Binding a surface where exposed hydrophobic side chains lie among carboxylates poses a chemical problem: a partner must cover the nonpolar groups without stripping water from charges that it cannot pair. The site studied here, on the tRNA threonylcarbamoyladenosine biosynthesis protein TsaE from Paracoccaceae, was of this kind, and the partner was a 94-residue minibinder. All structures and outcomes below were computed, and none was tested by experiment.

Target sequence: MSFLPPHIRSLDLPDADATADLGRRLGSVLASGDVVLLDGPIGAGKTHFSRTVIQDRMAQSGQVEDVPSPTFTLVQVYETDPEIWHADLYRLHHPDDVIELGLDVAFDEAICLVEWPDRLGDLTPKTALQLAFRNSADGESRQVTISGDAEWAARLQKIGLA

Starting binder: SRREAERRKRFLPWKLIQQILGEAPTEEGLEYIRRLRRYEGDPERFAEAARRLVRELFAEREGGEEIRRELEERIEEFRRAWREVEREEEEEEQ

Predicted structure:
């Protein structure tokens, strides 16, 4: 990550249900053009958060389907309204690969949930929201640090996350 | 509407890509995505490229014949869905 947006808030997530609750609350206000960067180690809750956001949106428009990890597919696109792109960039080596995945266009037209976002390099949208997940020492709880611009801070304040 | 049709046409190729690559986790995923995306606006060429990729990915895999048959069905579903989007577009323009 070549740029870190300002800190908004840190939250303790005592269990997976807390991560899911964050996903439902934050997901409810996402719109086309919103990019959420999901930073953190394997197992810290990034995919669980993403699955919850996606499945909550599916439930609003019809049937809830499985949300498999995009580890090997690199991108999973969901026909929600607006559409959601779920990307895992761990296996990418160059920022140019991001363009080959169509993410540069998706950043402007969809909701994008991006795991391992440091691979974006200079292609990282300046207006992206960042969620940095960390495991706690006991390995059972998680922590998340939320960072974004002033517009994000105002949006998150309206739903109790800032 | 025209925006809805454009989103569906963008979604359909990616849905098929996800179905194919989801059956065979591979370190070559980006290269296969590149190959298919060359044809993403041309559903017949996209389907043809997808059939070739499916044969390549599953020719020597245990259970590969059944997976290929299932994915060929998904390819045909892709073609039908694309034609349906175009049919709906034509009806809205009248």

In the starting model, the binder's first helix lay against a strand of the target. Binder F11 rested on target V77, Y78 and E79, and binder W14 on V75, V77, W85 and L101. In the second helix, L30 and I33 covered target L74 and L101. Binder R10, E27 and R34 formed salt bridges. Each candidate was made from the running best, initially this design, and compared with it.

The first candidate, R10Q/L21M, showed greatly reduced predicted binding. R10, in the first helix, had paired with target E83 and E109, whereas the neutral glutamine only grazed V105. L21 had rested on target T73, which methionine scarcely reached. The binder shifted: its R7 took up E109, and its F11 left V77, Y78 and E79 for W85 and V105. Lost charge pairing may have loosened the helix, although either replacement could have contributed.

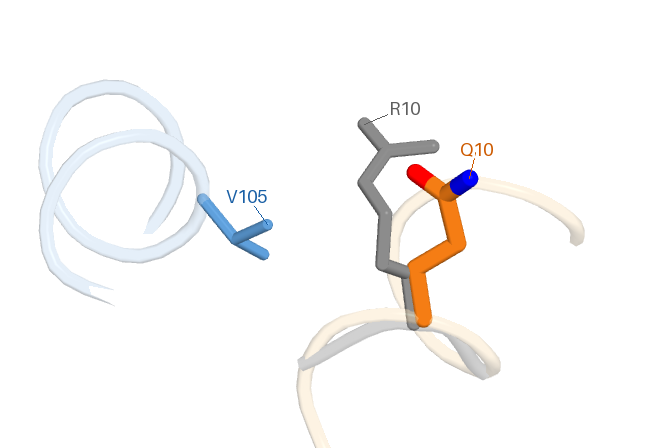
R10Q near target V105, with the old binder laid onto the new pose, the old side chain gray, the new one orange and target residues blue. Dashes in these pictures mark polar contacts in a single prediction; only those that persist from model to model count as bonds in the text.

G29F was predicted to be strongly deleterious. The glycine, in the second helix, had lain just within reach of target F72 and L74. Phenylalanine settled on T73, while binder L21 lost that same residue, I33 lost L74 and F11 lost Y78. The ring probably needed more room than the site offered and displaced its neighbors.

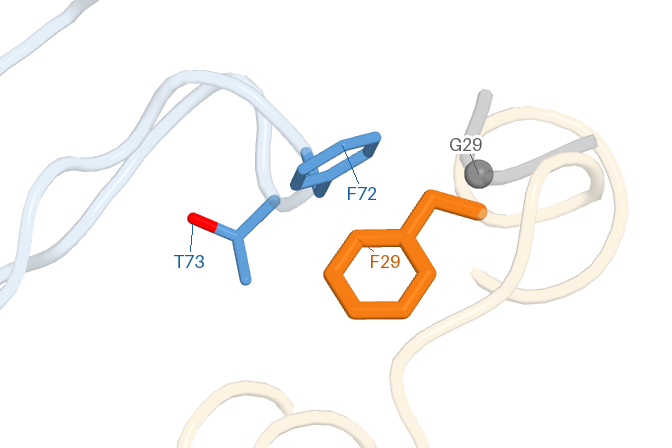
G29F with target F72 and T73.

L30E/R34H was expected to reduce affinity sharply. In the second helix, L30 had contacted target L74, D97 and L101, and R34 had paired with D97 while lying against E100. The candidate could not be placed reliably on the target. A carboxylate in a partly hydrophobic, already acidic patch, together with the loss of a neighboring positive charge, was a plausible cause.

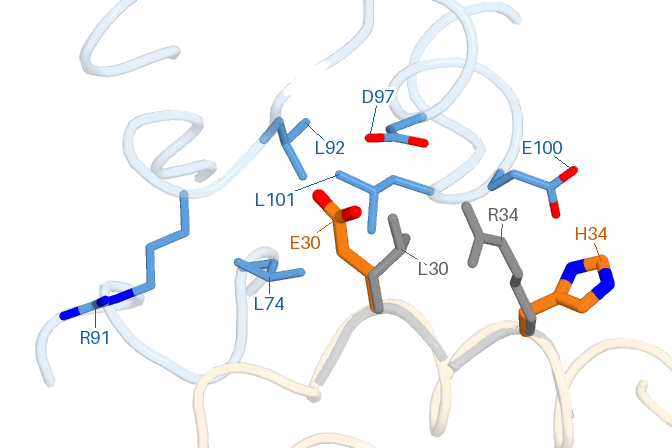
L30E/R34H laid onto the earlier pose, with target L74, R91, L92, D97, E100 and L101.

G22N/R37H was far inferior by the score. G22, in the first helix, had only brushed target T73, while R37, in the second, had donated a hydrogen bond to the backbone of E100. No dependable binding mode emerged. Asparagine may have crowded the target, or histidine may have been too short to reach the backbone.

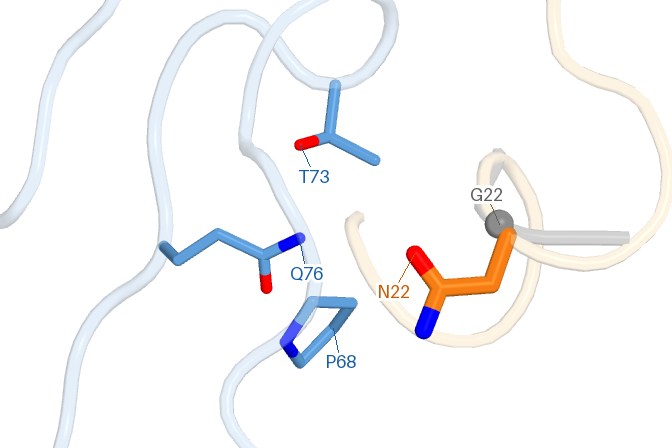
G22N laid onto the earlier pose, with target P68, T73 and Q76.

With Q18M/R37W, predicted binding fell steeply. Q18, in the first helix, had lain against target Q76 and hydrogen-bonded to the backbone of V77. Methionine lacked the amide for that bond, and tryptophan lacked the flexible reach of R37. The binder's placement became uncertain, possibly because both links to the target backbone had been disturbed.

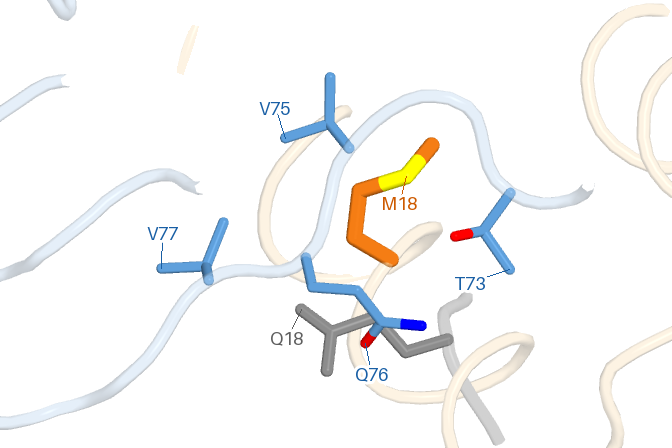
Q18M with target T73, V75, Q76 and V77.

R10H/Q18L was also predicted to be highly deleterious. It gave no trustworthy complex. Histidine, shorter and mostly uncharged, was a poor substitute for an arginine spanning target E83 and E109, and leucine could not hydrogen-bond to V77. Both nonpolar replacements of Q18 had now fared badly, though neither had been tested alone.

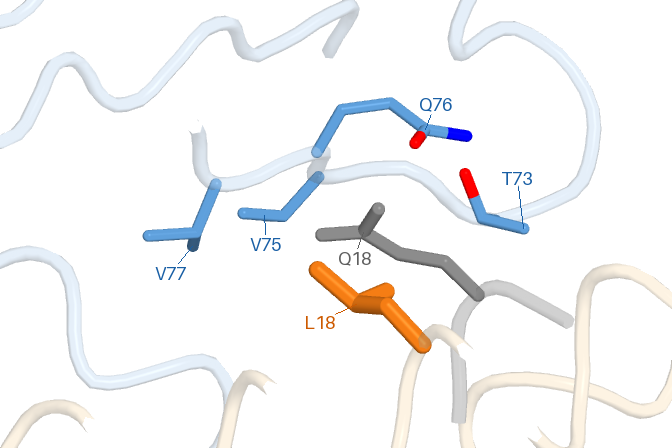
Q18L with target T73, V75, Q76 and V77.

For R10M/L30P, a large loss of affinity was expected. The model found no settled position for the binder. Methionine kept much of arginine's length but offered no charge to the target glutamates, and proline probably distorted the second helix where leucine had covered target L74 and L101. All three losses of R10 were consistent with a need for its charge, but each came with another replacement.

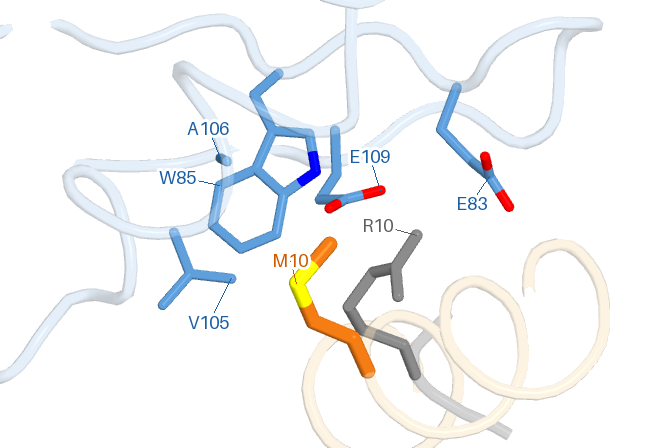
R10M with target E83, W85, V105, A106 and E109.

K15L reduced predicted binding, by a clear but smaller margin. Neither lysine nor leucine at this first-helix position made lasting contact with the target, so the contacts did not explain the result.

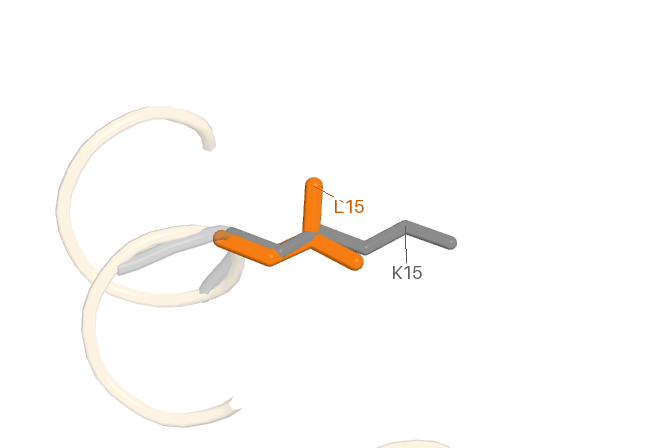
K15L, with no target residue close enough to be drawn.

By the score, L21Y/E27K was much inferior. L21 had covered target T73, and E27, in the loop between the first two helices, had paired with target R91. No reliable arrangement of the complex remained. Lysine would have faced a like charge, and tyrosine may have been too bulky, but the two effects could not be separated.

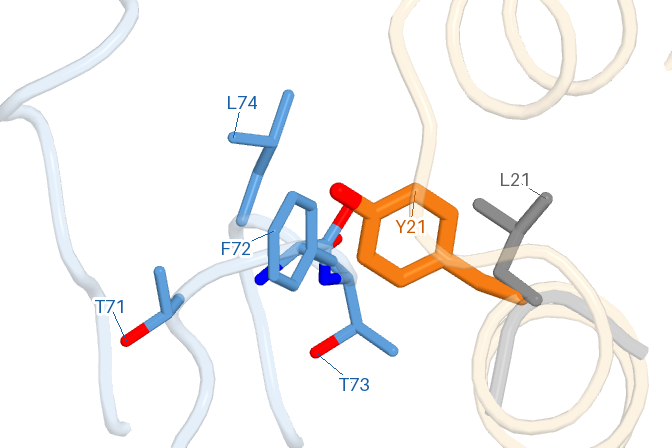
L21Y laid onto the earlier pose, with target T71, F72, T73 and L74.

R8W/P25N was expected to reduce affinity greatly. R8, in the first helix, had made marginal contact with target E79, and P25, in the loop, had rested on target F72. The candidate's binding mode was unresolved. Removing a positive charge near the acid or changing the loop's shape could each have been responsible. None of the replacements so far was carried forward.

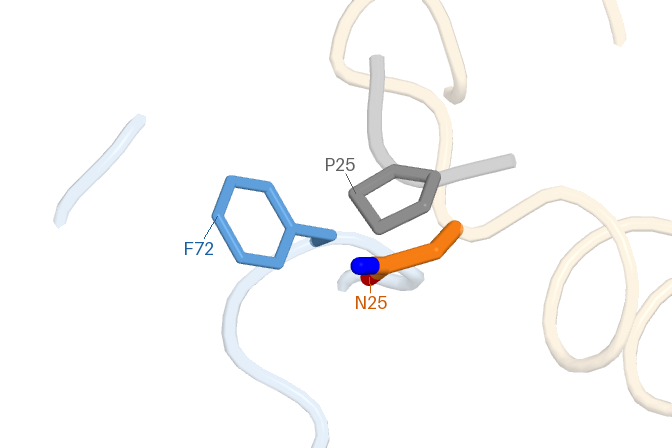
P25N with target F72.

P25E greatly improved predicted binding. Like proline, glutamate lay against target F72, presumably through its methylene groups. Elsewhere, binder Q18 gained contact with T73 and R37 added a hydrogen bond to the backbone of I99, while I33 lost L101. The glutamate showed no salt bridge, so the benefit may have come from a subtle reseating of the flanking helices. Removing proline was evidently no guarantee, since the candidate carrying asparagine had done poorly, albeit alongside R8W. This candidate became the running best.

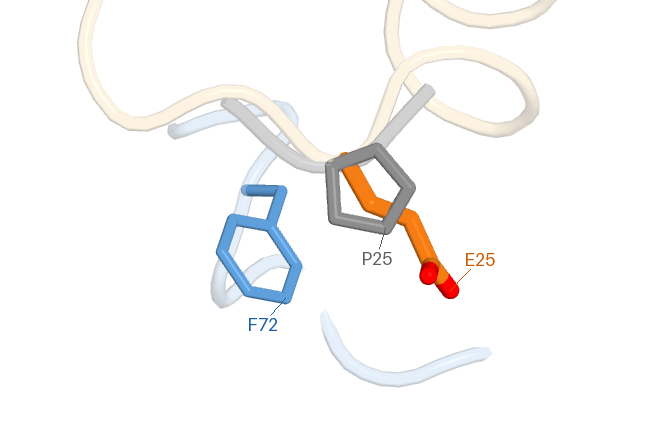
P25E with target F72.

F11L/K15L was predicted to be beneficial. F11 had covered target V77, Y78 and E79, whereas the smaller leucine lay against E83. One helical turn along, L15 now reached E79, and binder R8 formed a salt bridge with that same acid, although W14 lost V77. K15L alone had been deleterious in the starting design, so its effect seemed to depend on its surroundings. Removing the ring may have let the helix settle differently, but F11L was never tested alone. Both replacements joined P25E in the running best.

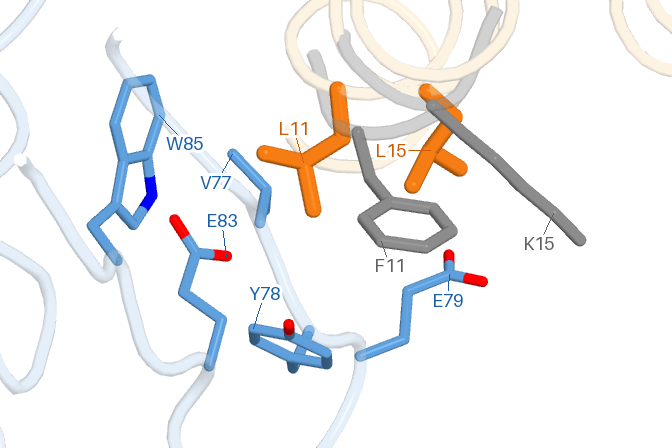
F11L/K15L with target V77, Y78, E79, E83 and W85.

L11V left predicted binding essentially unchanged. Valine contacted target V77 instead of E83, and binder W14 regained V77, but binder R7 lost a salt bridge it had been making with E83. The hydrophobic gain and the electrostatic loss may have canceled, and leucine was retained.

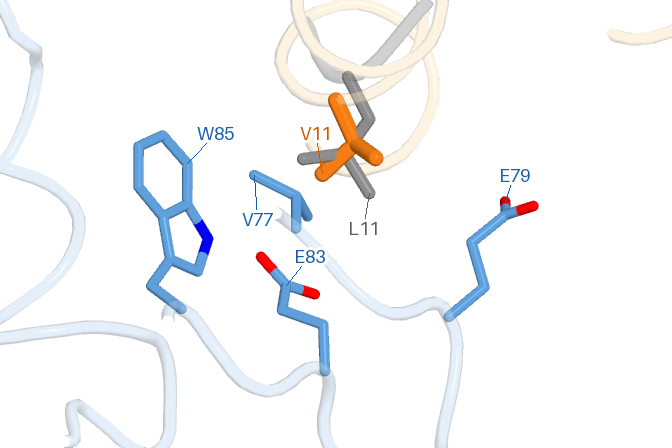
L11V with target V77, E79, E83 and W85.

W14M/I33H was predicted to be severely deleterious. In the running best, W14 had spanned target V75, W85 and L101, and I33 had covered L74. The candidate could not be positioned with any certainty. Methionine offered much less surface than the indole, and histidine put a polar ring against a leucine, so both replacements probably weakened the hydrophobic center of the interface.

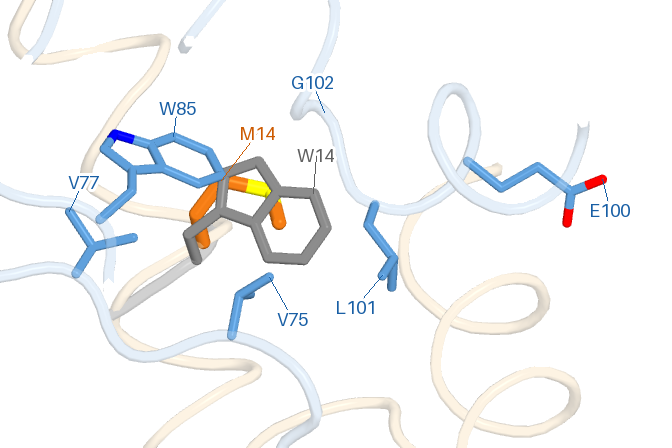
W14M laid onto the earlier pose, with target V75, V77, W85, E100, L101 and G102.

L15F was predicted to be neutral. Phenylalanine kept leucine's contact with target E79 and extended to V77, which binder W14 also regained, while binder R10 lost its salt bridge to E83. Added packing again appeared to be offset by a lost ion pair, and the running best stood.

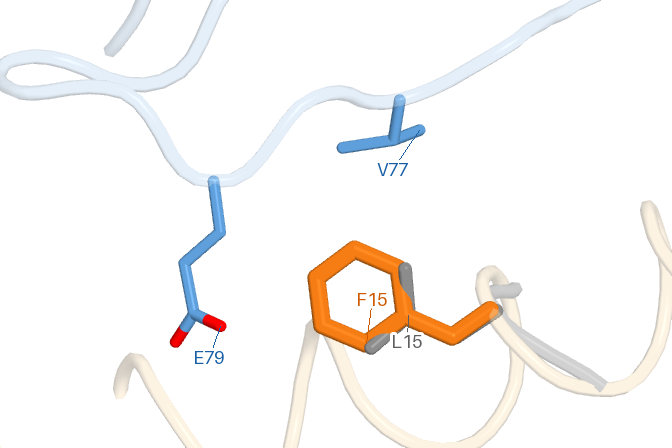
L15F with target V77 and E79.

L11V/W82Y was about level with the running best by the score. Valine exchanged leucine's contact with target E83 for V77 and E79, and binder W14 recovered V77. Binder position 82, in the fourth helix, stayed clear of the target as either tryptophan or tyrosine. The result agreed with that of L11V alone, and neither replacement was kept.

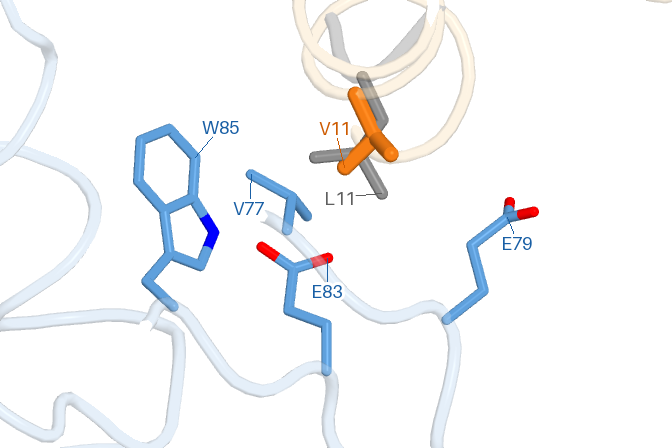
L11V with target V77, E79, E83 and W85.

The best design overall was therefore F11L/K15L/P25E, with a confidently modelled interface and predicted binding far better than that of the start.

Final binder: SRREAERRKRLLPWLLIQQILGEAETEEGLEYIRRLRRYEGDPERFAEAARRLVRELFAEREGGEEIRRELEERIEEFRRAWREVEREEEEEEQ

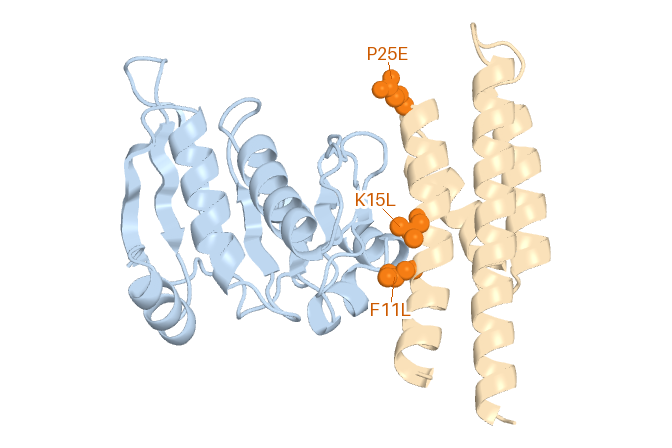
The final complex, with the target pale blue, the binder pale orange and the side chains that differ from the start as orange spheres.

For this target, the predictions favored a hydrophobic center bordered by complementary charges. The center consisted of a large aromatic at binder position 14, against target V75, W85 and L101, and aliphatic residues at 21, 30 and 33, against T73, L101 and L74 respectively. Binder arginines at 7, 8 and 10 met target E79, E83 and E109, R34 met D97 and E100, and binder E27 met R91. Binder Q18 and R37 supplied hydrogen bonds to the target backbone at V77 and at I99 and E100. Support for these positions came from the modelled contacts and from paired replacements, so their individual weights remained uncertain.

The clearest single preference was for glutamate over proline at binder position 25, beside target F72. With that in place, leucine or valine at 11 worked with leucine at 15, and phenylalanine at 15 served equally well beside L11. The predictions argued against a bulky ring at 29 and against K15L on its own in the starting design. Less directly, they argued against removing the interface arginines, reversing the charge at 27, making position 18 nonpolar, or putting polar or helix-breaking residues into the hydrophobic center.